Scientist: The target is the glutamate-rich protein GrpB from Bacillaceae: MHIYIYNSDEWRNNILFRDFLISHEWARKEYRELKERLAITYAFDRVSYTKAKAPFIRKILELARIQ

The starting binder is a nanobody, with residues numbered sequentially along each chain: QVQLVESGGGPVEAGGSLRLSCAASGRISSRLMFAWFRQAPGKEREFLSVLFWSVDIISIADSVKGRFTMSRDPAKITVYLQMNGLKPEDTAVYYCAADELKKRIDPESDDRYVDWGQGTQVTVSS

Predicted complex (target, then binder):
């Protein structure tokens, strides 16, 4: 069992990312397609799958903060 | 406030390739987004792709995904549209457009872009 302690920056970033995707269909499409490709590439490696999503998430957060 | 100059259009045989260039000058900022659109005779202007300059995220329309790619050269302040597997249906005037990011980013709507190039004709023969 893993106990997660949310810090304010991680939670805020998760909410900001989710809200950006809610507002931007193009970003939802790109994230969905990225996840589909990574699920094939890392079918049995959840750690690598999660790490491979991080660059896209960081870039979306950067766009969201420009606004 | 950004001047855009497209080049690289022309005639090409079906199955062929072309690379379009869009050189940008004037008021350049990291907040720019660049897009490619095309317009065939008698049709509405069609979104093809967008590049967000600050983060180098690229999104490509489903209709051309797999055949077209977008890229940039930061040193030349230039964006490119690489077009492969060209078909007669790709015949159109191709436009480069640019605008600064807004609170809501809507890259596929042509009325969101302030700066446009003159367009370059691509003609694909069968």
């Amino acid at each position: 069992m893993h106990i997660y302690i949310y810090n304010s920056d991680e939670w805020r970033n998760n909410i900001l990312f989710r809200d950006f995707l809610i507002s931007h269909e193009w970003a939802r499409k790109e994230y969905r397609e990225l996840k589909e490709r990574l699920a094939i590439t890392y079918a049995f490696d959840r750690v690598s799958y999660t790490k491979a999503k991080a660059p896209f998430i960081r870039k979306i957060l950067e766009l969201a903060r420009i606004q | 406030q950004v001047q855009l100059v497209e080049s690289g259009g022309g005639p090409v045989e079906a199955g062929g390739s072309l690379r379009l260039s869009c050189a940008a000058s004037g008021r350049i900022s990291s907040r720019l987004m660049f897009a490619w659109f095309r317009q065939a005779p008698g049709k509405e202007r069609e979104f093809l792709s967008v590049l967000f300059w600050s983060v180098d995220i690229i999104s490509i329309a489903d209709s051309v995904k797999g055949r077209f790619t977008m890229s940039r050269d930061p040193a030349k302040i230039t964006v490119y549209l690489q077009m492969n597997g060209l078909k007669p249906e790709d015949t159109a005037v191709y436009y480069c457009a640019a605008d600064e990011l807004k609170k809501r980013i809507d890259p596929e709507s042509d009325d969101r872009y302030v700066d446009w190039g003159q367009g370059t004709q691509v003609t694909v023969s069968s």

How does it sit?

Colleague: It lies against a mostly helical surface. In CDR2, F52, V55 and I57 cover the target's W26, K59, I60, E62 and L63. R31 in CDR1 and L101 in CDR3 meet the target's I66, while framework residues D62 and K65 form salt bridges with its K29 and E33. All structures and binding outcomes here are computed estimates, and none has been measured.

Scientist: Take S54R+D99G. S54 in CDR2 only grazes the target's E62, L63 and I66, and D99 in CDR3 makes no lasting contact. How does predicted affinity change?

Colleague: It rises, so this variant becomes the parent, the design that further substitutions build on. R54 lies against the target's E62 and I66 and forms a salt bridge with E62, while G99 stays out of contact. Arginine's reach and charge probably help, though this pair cannot separate the substitutions.

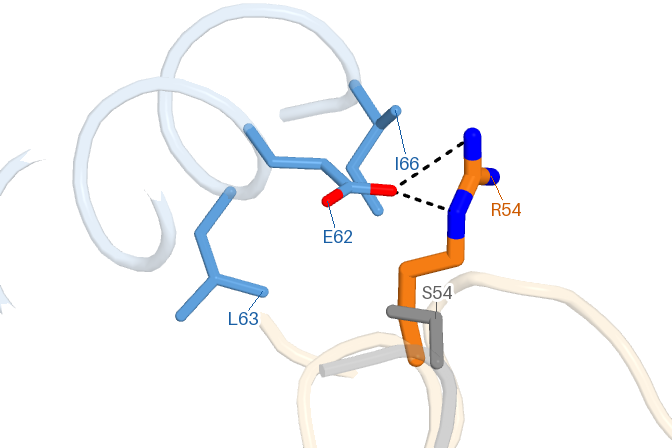
S54R beside the target's E62, L63 and I66, with the old side chain gray, the new one orange and target residues blue. Throughout, dashed lines are the polar contacts of just the one model drawn; the description keeps to bonds found in a majority of the models.

Scientist: R54S+K103R replaces that arginine, along with a CDR3 lysine resting on the target's Q67. What is it likely to do to binding?

Colleague: Likely diminish it, so the parent stays. S54 merely brushes the target's I66, and R103 finds no stable partner. Either lost contact could be responsible.

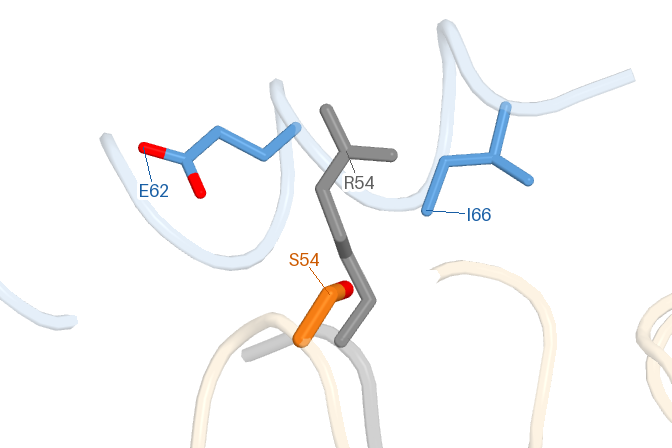
R54S with the target's E62 and I66.

Scientist: What verdict would you give R54Y alone, replacing the arginine against the target's E62 and I66?

Colleague: Unfavourable; predicted binding goes down. Y54 makes no persistent contact. This isolates the position and suggests that a neutral ring cannot replace a flexible, positive side chain beside the target's glutamate.

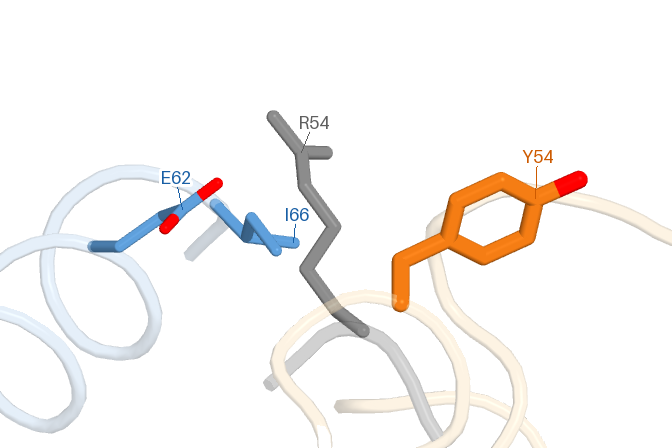
R54Y with the target's E62 and I66.

Scientist: F52S+R54P changes the same arginine and the phenylalanine covering the target's W26 and L63. Is that favourable?

Colleague: No, it is predicted to be strongly unfavourable. The binder has no reliable placement, so I cannot describe new contacts. Serine gives up hydrophobic surface, and proline removes the charge and may distort CDR2.

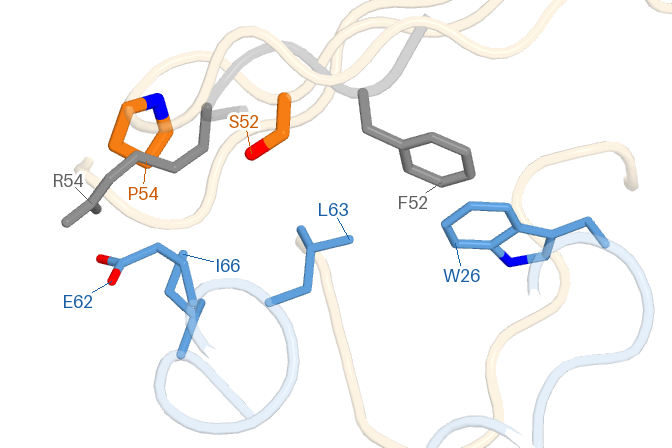
F52S+R54P with the target's W26, E62, L63 and I66.

Scientist: Any binding benefit from R54W+K103T? The old residues contact the target's E62 and I66, and its Q67, respectively.

Colleague: None. It is a large predicted liability. W54 still leans on the target's I66 but cannot form the salt bridge, and the short T103 only skims its H24 and Q67. Covering I66 apparently cannot make up for those losses.

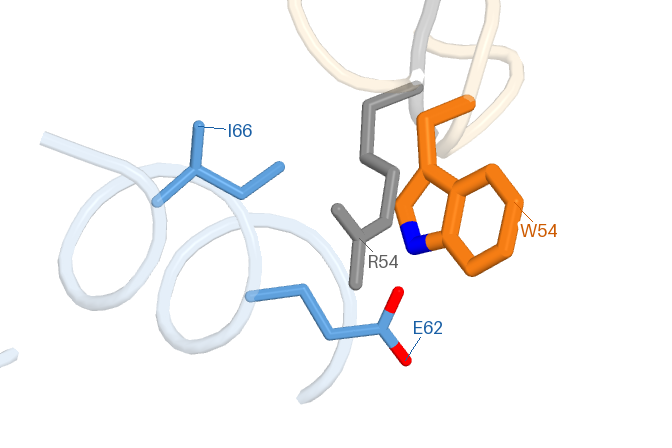
R54W with the target's E62 and I66.

Scientist: In the parent, R54 bridges to the target's E62 and L101 rests on its L63. Will R54K+L101R let the binder engage more strongly?

Colleague: No, less strongly in the prediction. K54 keeps the salt bridge but loses the packing against the target's E62 and I66. R101 lies against its L63 and I66 and hydrogen bonds to their backbones. Charge alone may be insufficient at 54, or a charge at 101 may suit that greasy patch poorly.

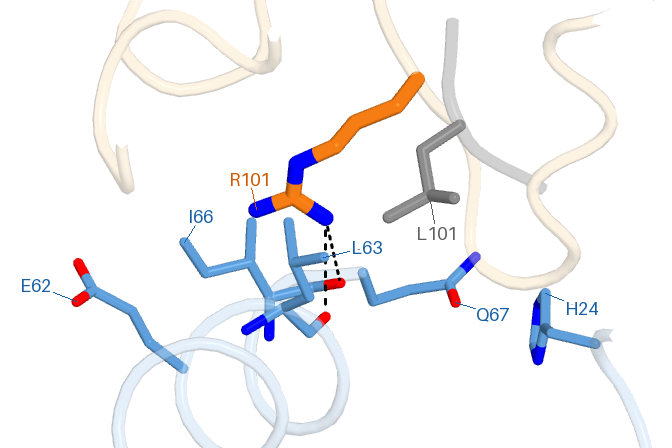
L101R with the target's H24, E62, L63, I66 and Q67.

Scientist: F34 in CDR1 has no regular contact with the target. Describe the change in predicted affinity from F34L.

Colleague: It rises, and F34L joins the parent. L34 is also out of contact, but the binder's I57 now reaches the target's F56, and L101 its Q67. The effect seems indirect, perhaps through how the loops settle around a smaller side chain.

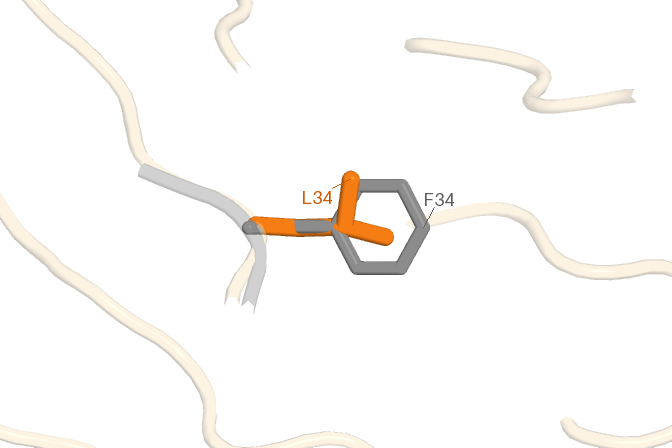
F34L, with no target residue near enough to be drawn.

Scientist: The binder's S59 in CDR2 touches the target's E30 and hydrogen bonds to it. What is S59D likely to do?

Colleague: Likely diminish binding greatly. D59 gains a salt bridge with the target's K29, but loses the hydrogen bond and puts a negative charge against E30. Repulsion probably outweighs the new pairing.

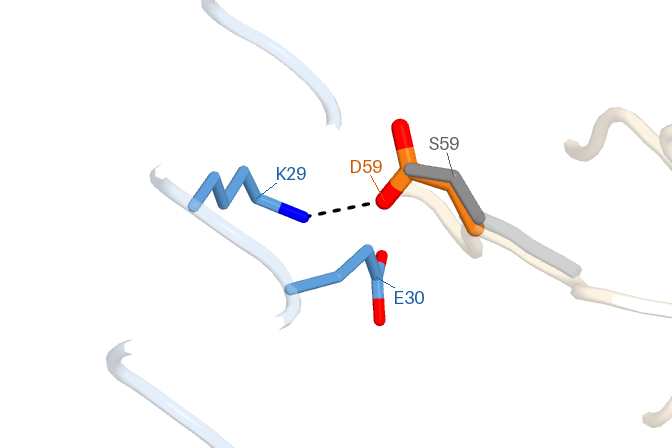
S59D with the target's K29 and E30.

Scientist: I57 nestles against the target's F56, K59 and I60. What is your verdict on I57T?

Colleague: Unfavourable; modelled binding goes down. T57 touches the target's W26 instead, and the binder's V55 loses a backbone hydrogen bond to K59. A smaller, polar side chain probably fills this hydrophobic spot less well.

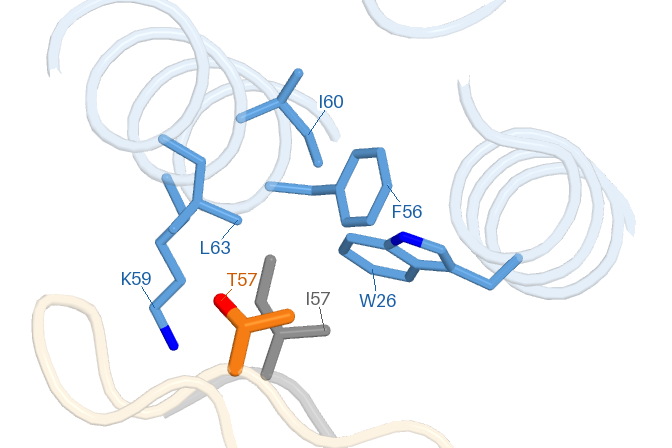
I57T with the target's W26, F56, K59, I60 and L63.

Scientist: In CDR3, L101 contacts the target's L63 and Q67, while I105 lightly brushes its H24 and W26. Is L101A+I105P a favourable change?

Colleague: No, the prediction is markedly unfavourable. A101 keeps the target's Q67 but loses L63, and P105 sits against its H24. Lost hydrophobic contact, a loop constrained by proline, or both could explain it.

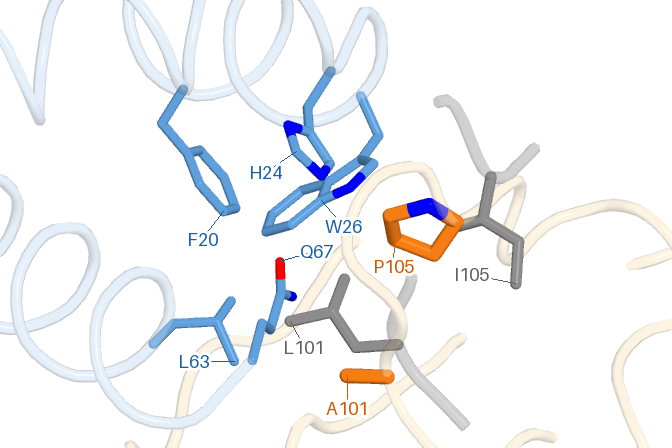
L101A+I105P with the target's F20, H24, W26, L63 and Q67.

Scientist: F52 rests on the target's W26 in this parent. Any benefit from F52I?

Colleague: None. It is a predicted liability. I52 touches both W26 and L63 on the target, though I57 loses the target's I60 and L101 its Q67. The contacts give no clear explanation, but an aromatic ring may fit the tryptophan better.

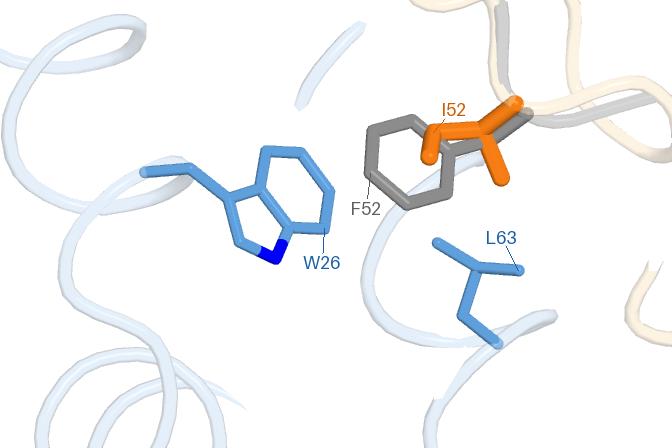
F52I with the target's W26 and L63.

Scientist: Will L101T+I105V strengthen engagement? Again, the leucine meets the target's L63 and Q67, and the isoleucine skims its H24 and W26.

Colleague: No, binding is expected to be much weaker. T101 only grazes the target's Q67, and V105 its W26. Both variants that shorten 101 lose L63, which suggests leucine's reach matters, but both also change 105.

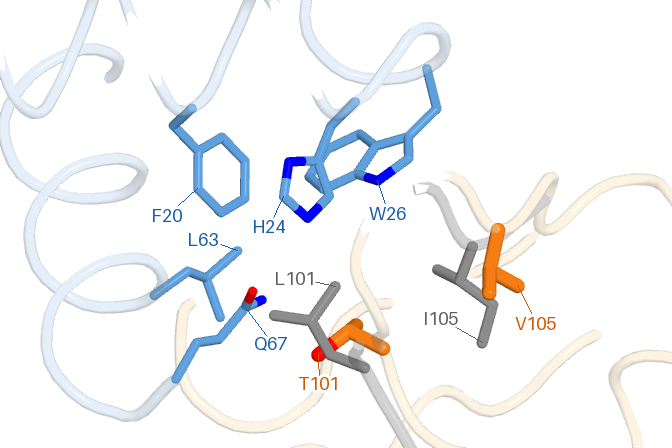
L101T+I105V with the target's F20, H24, W26, L63 and Q67.

Scientist: R104 in CDR3 leans on the target's S23. What happens to predicted affinity with R104K?

Colleague: It holds about steady, and the parent keeps arginine. K104 makes the same contact, so either long, positive side chain seems to serve.

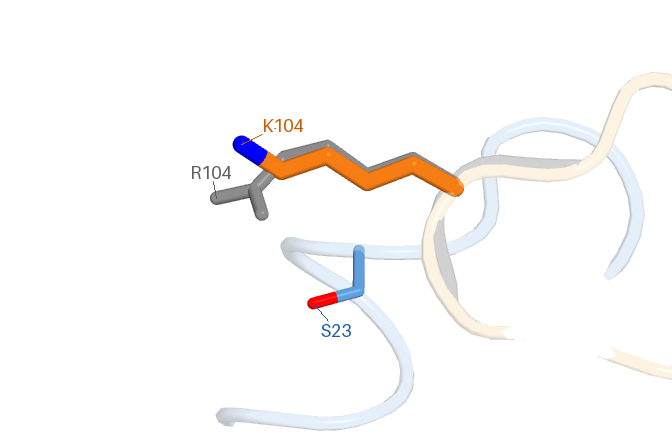
R104K with the target's S23.

Scientist: Consider R54S+K103R on the parent that now carries L34. R54 still meets the target's E62 and I66, and K103 its Q67. What is the likely effect?

Colleague: Likely a large loss of binding. R103 now hydrogen bonds to the target's S23, but S54 is only faintly in touch with its E62, L63 and I66. The new bond apparently cannot offset the lost salt bridge and packing.

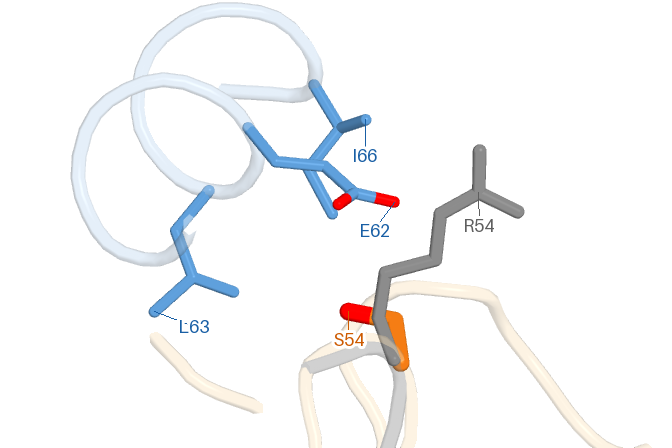
R54S with the target's E62, L63 and I66.

Scientist: R31 lies on the target's I66. V55 sits against its K59, E62 and L63, with a backbone hydrogen bond to K59. Your verdict on R31S+V55Y?

Colleague: Very unfavourable; predicted binding drops sharply. No dependable arrangement of the complex emerges. Tyrosine may be too bulky for valine's place against the helix, and serine may be too short to reach the target's I66.

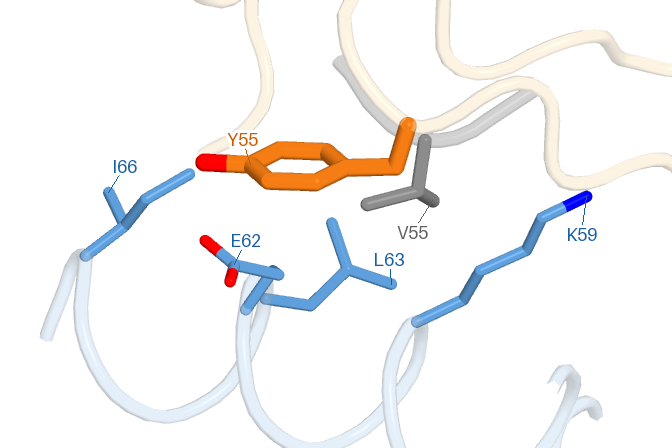
V55Y with the target's K59, E62, L63 and I66.

Scientist: Is R31D+K103R favourable, given that the old residues contact the target's I66 and Q67, respectively?

Colleague: No, it is computed to be far worse. D31 scarcely reaches the target's I66, and R103 has a backbone hydrogen bond with Q67 in place of lysine's packing. I57 also loses the target's F56 and I60. A short, acidic residue at 31 may fit poorly, but every variant with K103R also declines, so the blame is unresolved.

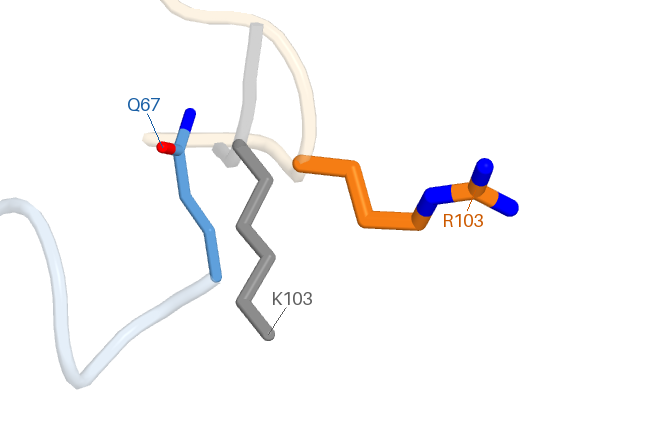
K103R with the target's Q67, the old binder laid onto the new pose.

Scientist: In CDR2, I57 contacts the target's F56, K59 and I60, and I58 just brushes its E30. Any benefit from I57L+I58T?

Colleague: Yes, a predicted benefit, and both enter the parent. L57 lies against the target's W26, F56 and K59, while T58 remains marginal. The binder's D56 gains a backbone hydrogen bond to K59, though several weaker variants have that too. Leucine may fit well between the aromatic rings, but threonine's share is unknown.

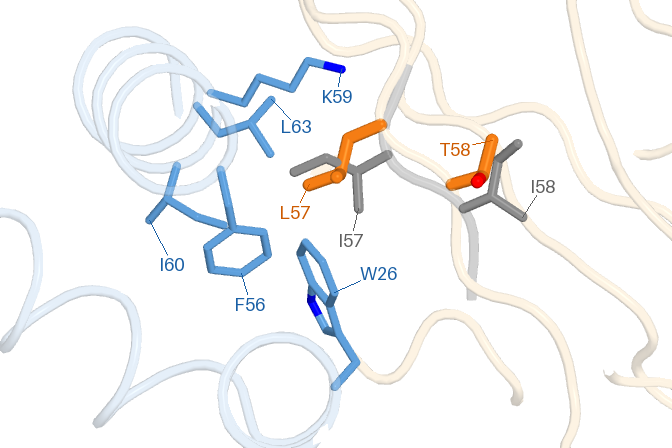
I57L+I58T with the target's W26, F56, K59, I60 and L63.

Scientist: V55 still sits against the target's K59, E62 and L63, and I105 lightly touches its H24 and W26. Will V55Y+I105L engage the target more strongly?

Colleague: No, far less strongly by prediction, and the binder's position becomes uncertain. Both variants containing V55Y behave this way, which points to crowding at 55, although neither tests it alone.

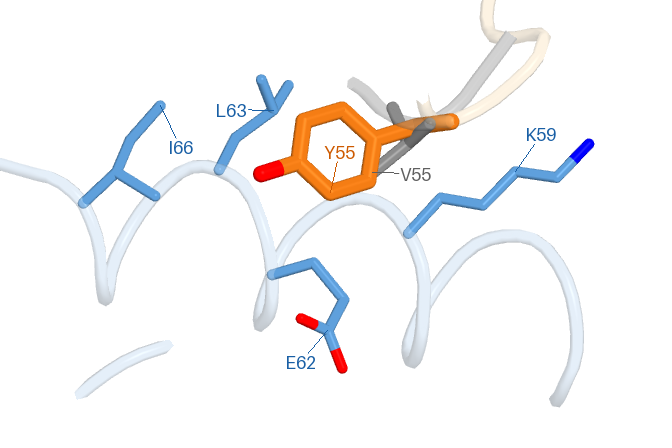
V55Y with the target's K59, E62, L63 and I66.

Scientist: Which design is best overall?

Colleague: The one carrying F34L+S54R+I57L+I58T+D99G. It is predicted to bind far better than the start, with a confidently modelled interface. Its sequence is: QVQLVESGGGPVEAGGSLRLSCAASGRISSRLMLAWFRQAPGKEREFLSVLFWRVDLTSIADSVKGRFTMSRDPAKITVYLQMNGLKPEDTAVYYCAAGELKKRIDPESDDRYVDWGQGTQVTVSS

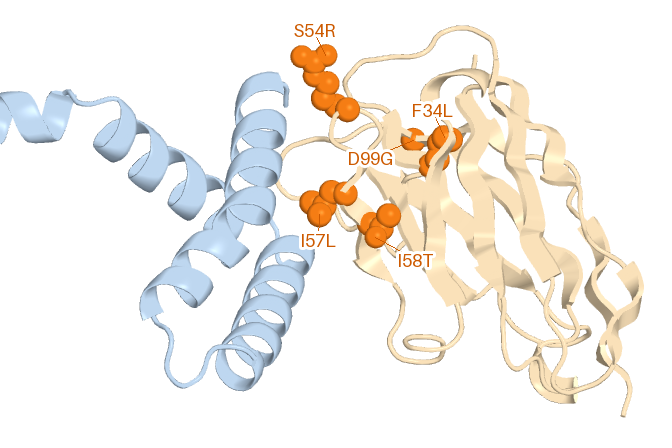
The whole final complex, with the target pale blue, the binder pale orange and side chains that differ from the start as orange spheres.

Scientist: So what does this target want from a binder?

Colleague: The predictions favour hydrophobic cover for the target's W26, F56 and L63, with matched polar groups around it. In CDR2, that means aromatic F52, compact V55 and leucine or isoleucine at 57. Arginine at 54 pairs with the target's E62 while covering I66, and neutral S59 hydrogen bonds to its E30. The smaller L34 helps without touching the target.

The predictions also favour keeping R31 against the target's I66, L101 against its L63 and Q67, and K103 against Q67, although that evidence comes from paired substitutions. Position 104 accepts arginine or lysine. The framework salt bridges to the target's K29 and E33 persist but are untested.

They argue against a negative charge beside the target's E30, threonine at binder position 57, giving up the ring at 52 or the arginine at 54, and probably bulk at 55 or a shorter side chain at 101.